The binder covered a largely hydrophobic patch of helices and loops on the phage regulatory protein CII (CP76) from Gammaproteobacteria, along with a more polar area beside it. All structures and outcomes described here were computed, and none was measured in an assay.

Target sequence: MLLSKKSTRNAKPSARCALEAAASIASDFNVSEIARVMAKSPTTLSNKLNTNIDSHVLTLQEAIAIQNITNDSRILNAWAYSEGKTVIDLPDVGLSDEELADQVLHLQEASGDFAKSVRLSRADGVITASDFDVIQKRSLAAITAILHVTAELEQMVRPDPNKPVSAKATALKVA

Starting binder, a 76-residue minibinder: SPRARARQERNKRILTKILVVLEVPGDPENAEIIRLVEQGIASDDEAEVQRLVARIIELLKGRPNTDVLLALARKI

Backbone model:
């Protein structure tokens, strides 16, 4: 689990349940400010974020809005984790002018950085929590680089001349 | 172009974020801004999207508690 942090370190582990993640927003952000952006009562929002209060329920729309306001994806990440999945950012292809060849070189560099972090972490026979944080960061960077190359290649896809164009497009004539 | 299509998809994601926040209160006073945001999400014309976003920003400036929404809109 590349994004899982169960650790004996002093750092608080990431929430593993979407509801716990939502509740932790009240600890890390100004709930009154979020509520004002949403045009909701601060008291109502605070109660919805409190897992001990069953008379108030956070809706999916509210959870999404909170993440849009805070730019914090903890609820999405915790939900994905509980389903045995992870979340990776989509590459920002429209903002890059890099050629495909340079993107492949960046992928090779990111893969090498990951391999180096594994090699260095094993040097004394013990992988520390700090070592693992570096390994995890490099793992995500390598995955992102793969996705970036794939997304660039997708933009180069041309119709296969041996497969027909959709018959629906041809058949959409009236009468 | 592939670059324009990727930029359009990024902009639609930003507009969708704005839409979800605007819809939470169910406030009829948001109706005009919501219509403009929905038009921007549906549009394939970058010039039209830029005009809609400019209008959205002007409407948001006239309202309280909009700094987050303004910051989102300005990324487009």
């Amino acid at each position: 689990m590349l994004l899982s942090k169960k650790s004996t370190r002093n750092a608080k582990p990431s929430a593993r349940c979407a509801l716990e993640a939502a509740a932790s927003i009240a600890s890390d952000f100004n709930v009154s400010e979020i509520a004002r952006v949403m045009a909701k009562s601060p008291t109502t929002l605070s109660n919805k974020l409190n897992t001990n209060i069953d008379s108030h329920v956070l809706t999916l729309q509210e959870a999404i809005a909170i993440q849009n306001i805070t730019n914090d994806s903890r609820i999405l990440n915790a939900w994905a984790y509980s389903e045995g999945k992870t979340v990776i950012d989509l590459p920002d292809v429209g903002l890059s002018d890099e050629e495909l060849a340079d993107q492949v070189l960046h992928l090779q560099e990111a893969s090498g950085d990951f391999a180096k972090s594994v090699r260095l972490s094993r040097a004394d026979g013990v992988i520390t929590a700090s070592d693992f944080d570096v390994i995890q960061k490099r793992s995500l960077a390598a995955i992102t680089a793969i996705l970036h190359v794939t997304a660039e290649l997708e933009q180069m896809v041309r119709p296969d001349p041996n497969k027909p164009v959709s018959a629906k497009a041809t058949a959409l004539k009236v009468a | 172009s592939p670059r324009a299509r990727a930029r359009q998809e990024r902009n639609k994601r930003i507009l969708t974020k704005i839409l979800v926040v605007l819809e939470v209160p169910g406030d009829p006073e948001n109706a005009e801004i919501i219509r403009l945001v929905e038009q921007g999400i549906a549009s394939d014309d970058e010039a039209e999207v830029q005009r809609l976003v400019a209008r959205i920003i002007e409407l948001l400036k006239g309202r309280p508690n909009t700094d987050v929404l303004l910051a989102l809109a300005r990324k487009i």

The binder's first helix ran from target Val93, Glu152 and Gln155, past Ile64, Ala65 and Asn68, to Met38 and Ala39. Its fourth helix and the preceding loop met target Arg36, Val37 and Ile69. Every swap was made in the binder, starting from the running best.

## Positions 6 and 12

Swapping alanine 6 to arginine and lysine 12 to arginine was predicted to be neutral. Arg6 lay against target Val93, as the alanine had, while position 12 made no lasting contact with either side chain.

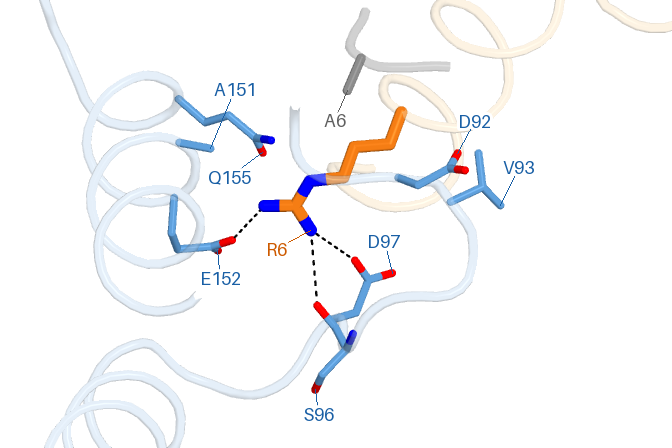
Alanine 6 to arginine near target Val93, Ser96 and Glu152, with the old side chain gray, the new one orange and target residues blue. The close-ups each come from a single predicted structure, whose polar contacts are dashed; a bond that most other predictions lack is treated as absent in the text.

## Position 25

The proline 25 to isoleucine mutant ranked far better and became the running best. Proline had touched target Ala39, whereas isoleucine also reached Met38. Binder Glu23 gained a hydrogen bond to target Gln61, and binder Val24 traded packing on Lys40 for Glu62 and Ala65. Replacing proline's rigid ring with a branched hydrocarbon probably helped the whole helix end settle.

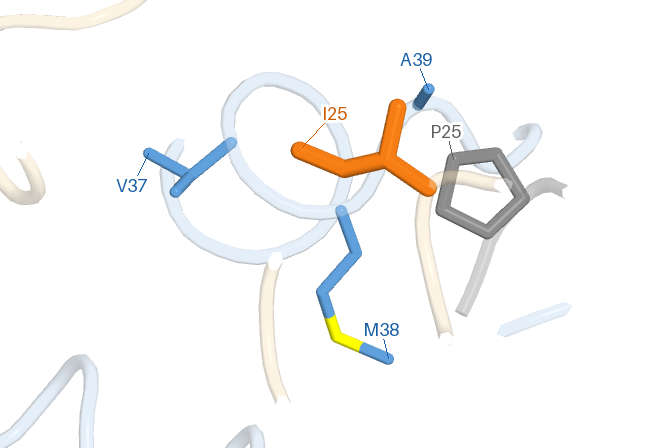
Proline 25 to isoleucine beside target Val37, Met38 and Ala39.

## Position 12

Lysine 12 to arginine, alone, left the ranking about the same. Both positively charged residues stayed clear of the target, and a new contact between binder Leu72 and target Leu2 brought no evident benefit.

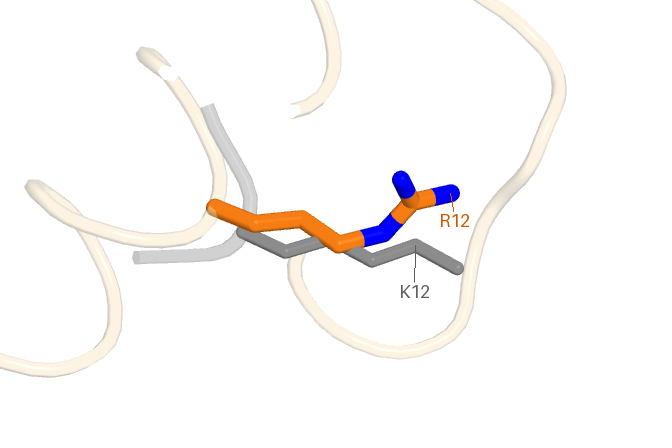
Lysine 12 to arginine, with no target residue near enough to draw.

## Position 68

Valine 68 to leucine was predicted to be strongly deleterious. In the fourth helix, valine had nestled against target Val37 and Ile69, but leucine kept only Ile69. Both are hydrophobic, so the longer shape was the likely problem.

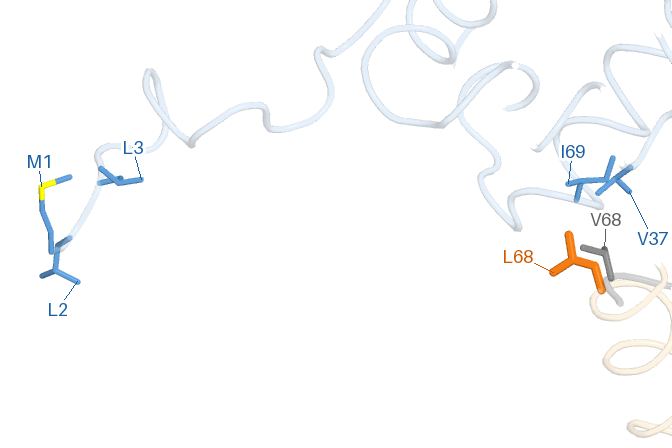
Valine 68 to leucine among target Leu2, Leu3, Val37 and Ile69.

## Position 17

With lysine 17 swapped to isoleucine, the design ranked far worse. Contact with target Asn68 survived, but the hydrogen bond from the binder's backbone did not. Binder Val20, Val21 and Glu23 lost their respective contacts with target Ala65, Ile69 and Gln61, while others formed, including binder Arg13 with target Leu90. Branching close to the backbone may have displaced the helix.

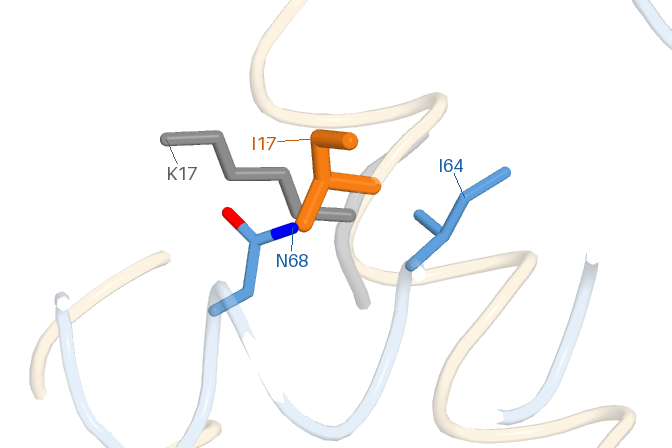
Lysine 17 to isoleucine near target Ile64 and Asn68.

## Positions 20 and 67

Valine 20 to phenylalanine, together with aspartate 67 to asparagine, ranked far worse. Valine had rested on target Ile64 and Ala65, whereas the bulky ring touched only Ile64. Uncharged Asn67 lost the aspartate's salt bridge to target Arg36. Either loss could have been responsible.

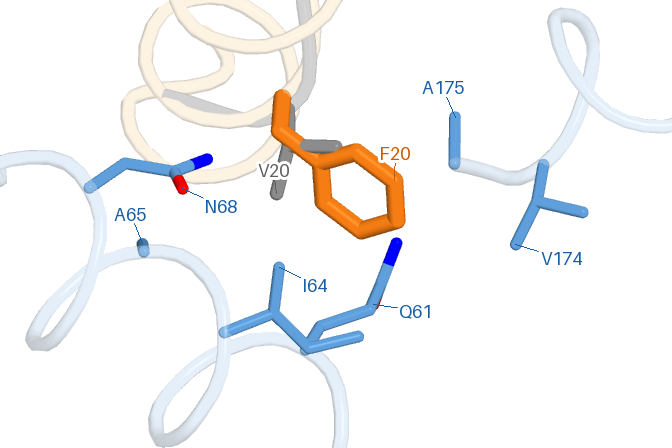
Valine 20 to phenylalanine near target Gln61, Ile64 and Ala65.

## Position 2

The prediction for proline 2 to glutamate was neutral. Glutamate preserved the contact with target Gln155 but brought a negative charge near Glu152, a repulsion apparently tolerated at the tip of the helix.

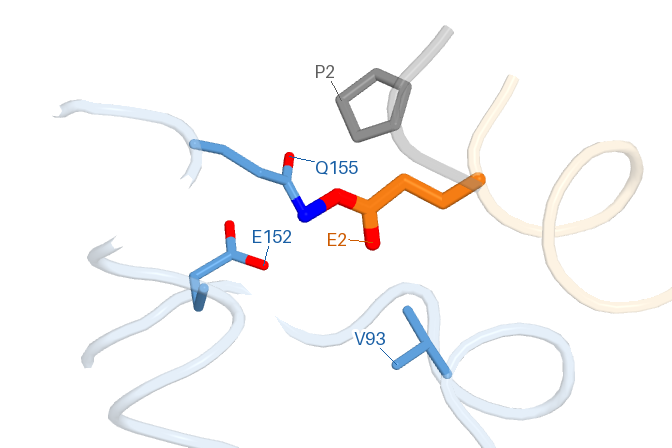
Proline 2 to glutamate near target Glu152 and Gln155.

## Positions 6 and 75

Alanine 6 to arginine with lysine 75 to isoleucine ranked better, and both swaps entered the running best. Where alanine had touched target Val93, arginine hydrogen-bonded to the side chain and backbone of Ser96 and formed a salt bridge with Glu152. Binder Arg5 and Arg10 gained packing on target Gln155 and Val93, respectively. Position 75 remained off the interface. The polar bonds offered a plausible explanation, but Arg6 had appeared in an earlier neutral mutant, and neither swap was tested alone.

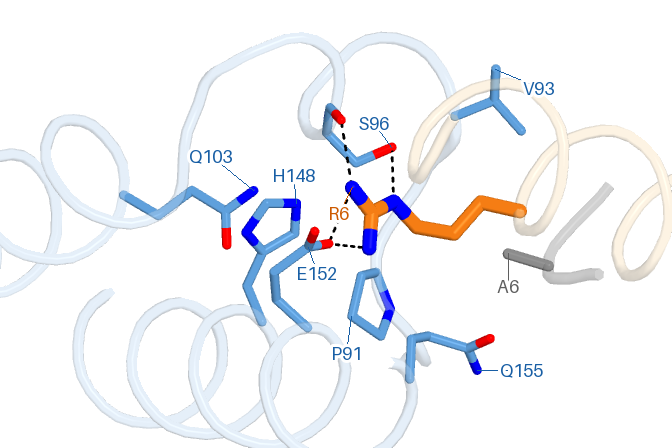
Alanine 6 to arginine near target Val93, Ser96 and Glu152.

## Positions 20 and 71

Combining valine 20 to tyrosine with alanine 71 to leucine was predicted to be highly deleterious. No reliable placement of the binder emerged. Valine had fitted against target Ile64 and Ala65, and alanine had only grazed Leu2, so added bulk at either position may have interfered.

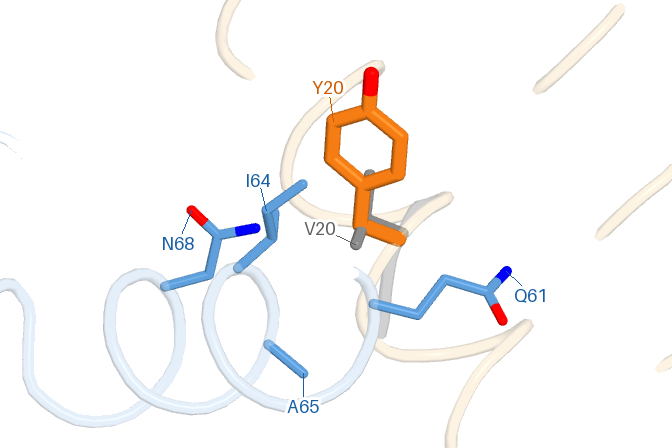
Valine 20 to tyrosine near target Ile64, Ala65 and Asn68.

## Position 3

Arginine 3 to tyrosine made little difference to the ranking. The ring leaned on target Asp97 as arginine had, suggesting that this contact did not need a positive charge.

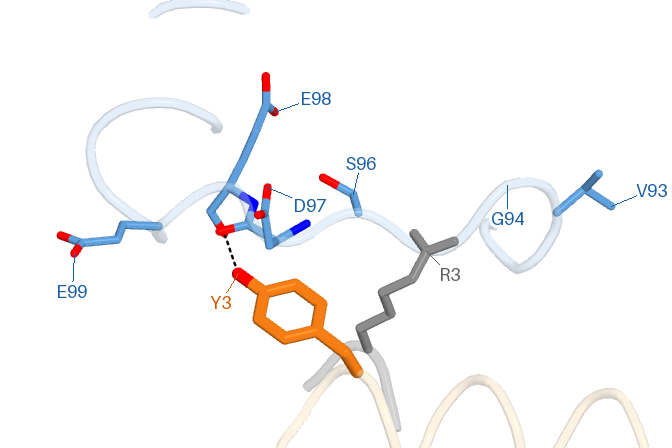
Arginine 3 to tyrosine near target Ser96, Asp97 and Glu98.

## Positions 65 and 71

The mutant carrying asparagine 65 to tyrosine and alanine 71 to methionine ranked far worse. The loop asparagine had hydrogen-bonded to target Arg36, but tyrosine found no stable partner. Methionine merely brushed target Asn68 instead of Leu2. Binder Asp67 exchanged its salt bridge for contact with target Leu2, and binder Val68 and Val24 left target Val37 and Glu62, respectively. The disruption could not be assigned to one swap.

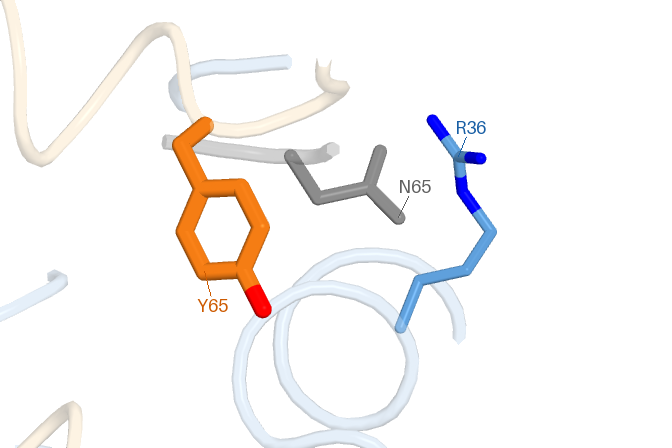
Asparagine 65 to tyrosine beside target Arg36.

## Position 3 again

Arginine 3 to isoleucine was predicted to be neutral. Isoleucine still touched target Asp97, although binder Arg5 stopped packing on Gln155. Basic, aromatic and aliphatic residues thus served about equally here.

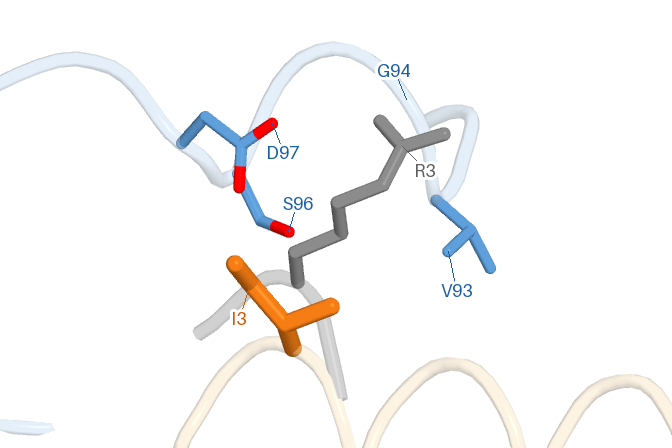
Arginine 3 to isoleucine near target Ser96 and Asp97.

## Positions 17 and 25

Lysine 17 to glutamate plus isoleucine 25 to tyrosine ranked far worse. The complex was too uncertain for new contacts to be read. Charge reversal beside target Asn68, a large ring beside Met38 and Ala39, or both could have been the cause.

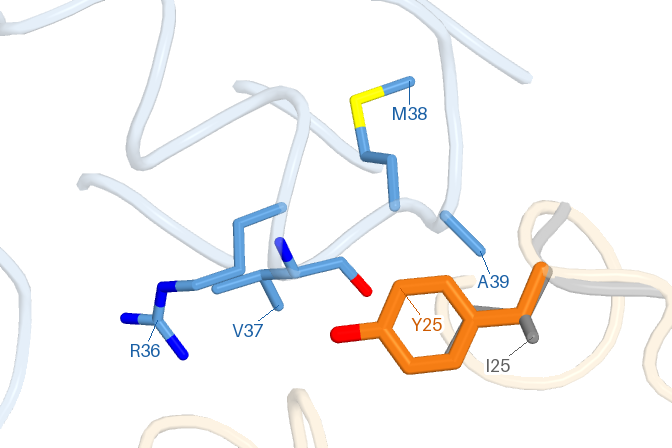
Isoleucine 25 to tyrosine near target Met38 and Ala39, with the mutant laid onto the earlier design's pose.

## Positions 7 and 17

Swapping arginine 7 to lysine and lysine 17 to phenylalanine was predicted to be strongly deleterious. The original residues had met target Val93 and Asn68, respectively, but the mutant had no dependable binding arrangement. The less conservative swap at 17 was the likelier cause, though it was not isolated.

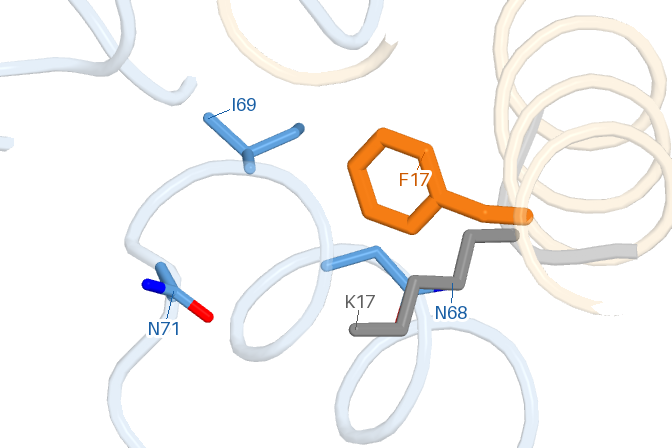
Lysine 17 to phenylalanine near target Asn68 and Ile69, with the mutant superimposed on the earlier design's pose.

## Positions 5 and 25

Arginine 5 to lysine with isoleucine 25 to valine ranked level with the running best. Valine retained the contacts with target Met38 and Ala39, so a smaller branched residue seemed sufficient. Lys5 lost the hydrogen bond and packing with target Gln155, and binder Arg6 lost its salt bridge to Glu152, suggesting that these interactions were dispensable.

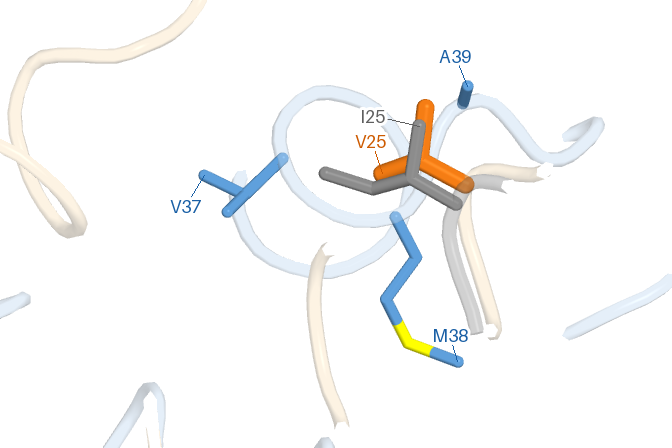
Isoleucine 25 to valine beside target Val37, Met38 and Ala39.

## Positions 24 and 65

A far worse ranking followed valine 24 to alanine and asparagine 65 to serine. Alanine kept the backbone hydrogen bond to target Lys40 and the contact with Gln61, but no longer reached Met38, Glu62 or Ala65. Serine touched target Arg36 without hydrogen-bonding to it. Binder Glu23 and Arg6 also lost their respective bonds to target Gln61 and Glu152. Either shortened side chain may have loosened the fit.

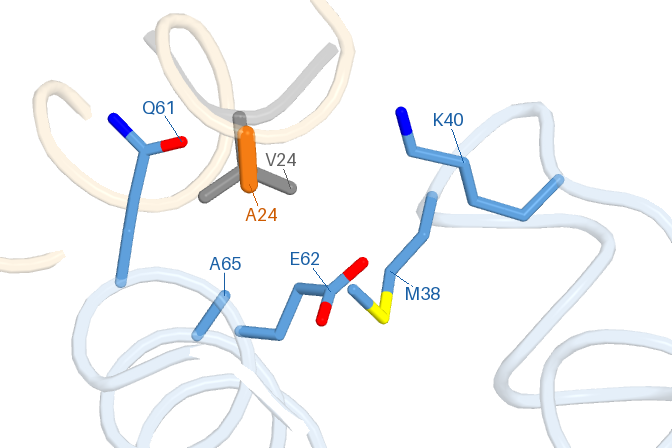
Valine 24 to alanine among target Met38, Lys40, Gln61, Glu62 and Ala65.

## Positions 17 and 68

Lysine 17 to threonine, paired with valine 68 to isoleucine, was predicted to be highly deleterious. The binder could not be placed with confidence. Lysine had engaged target Asn68, and valine had sat among Leu3, Val37 and Ile69. Both positions had resisted a single swap earlier, so either might have contributed.

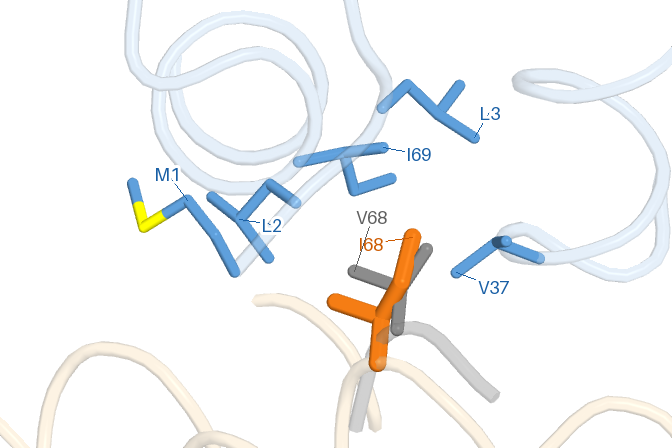
Valine 68 to isoleucine among target Leu3, Val37 and Ile69.

## The final design

The best design carried proline 25 to isoleucine, alanine 6 to arginine and lysine 75 to isoleucine. It ranked far better than the start, and its interface was predicted with confidence.

Final binder: SPRARRRQERNKRILTKILVVLEVIGDPENAEIIRLVEQGIASDDEAEVQRLVARIIELLKGRPNTDVLLALARII

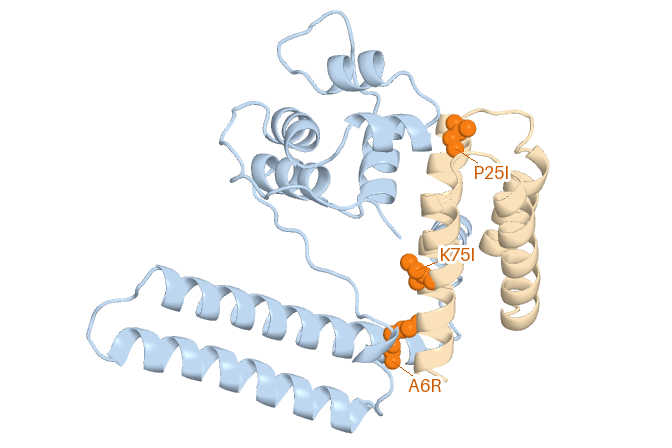
The final complex, with the target pale blue, the binder pale orange and side chains that differ from the start as orange spheres.

The predictions favored compact, branched hydrophobic residues on the binder: valine at 20, 21 and 24 over the target surface around Ala65, isoleucine or valine at 25 against Met38 and Ala39, and valine at 68 against Val37 and Ile69. They also favored keeping binder Lys17 beside target Asn68, binder Glu23 beside Gln61, and binder Asn65 and Asp67 as polar partners for Arg36. Arginine at binder position 6 suited target Ser96 and Glu152, while positions 2, 3 and 12 tolerated the swaps tried.

The clearest swaps to avoid were isoleucine at 17, leucine at 68 and a return to proline at 25. On the weaker evidence of paired swaps, the predictions also disfavored other replacements of Lys17, aromatic rings at 20, 25 or 65, added bulk at 68 or 71, smaller residues at 24 or 65, and removal of the charge at 67.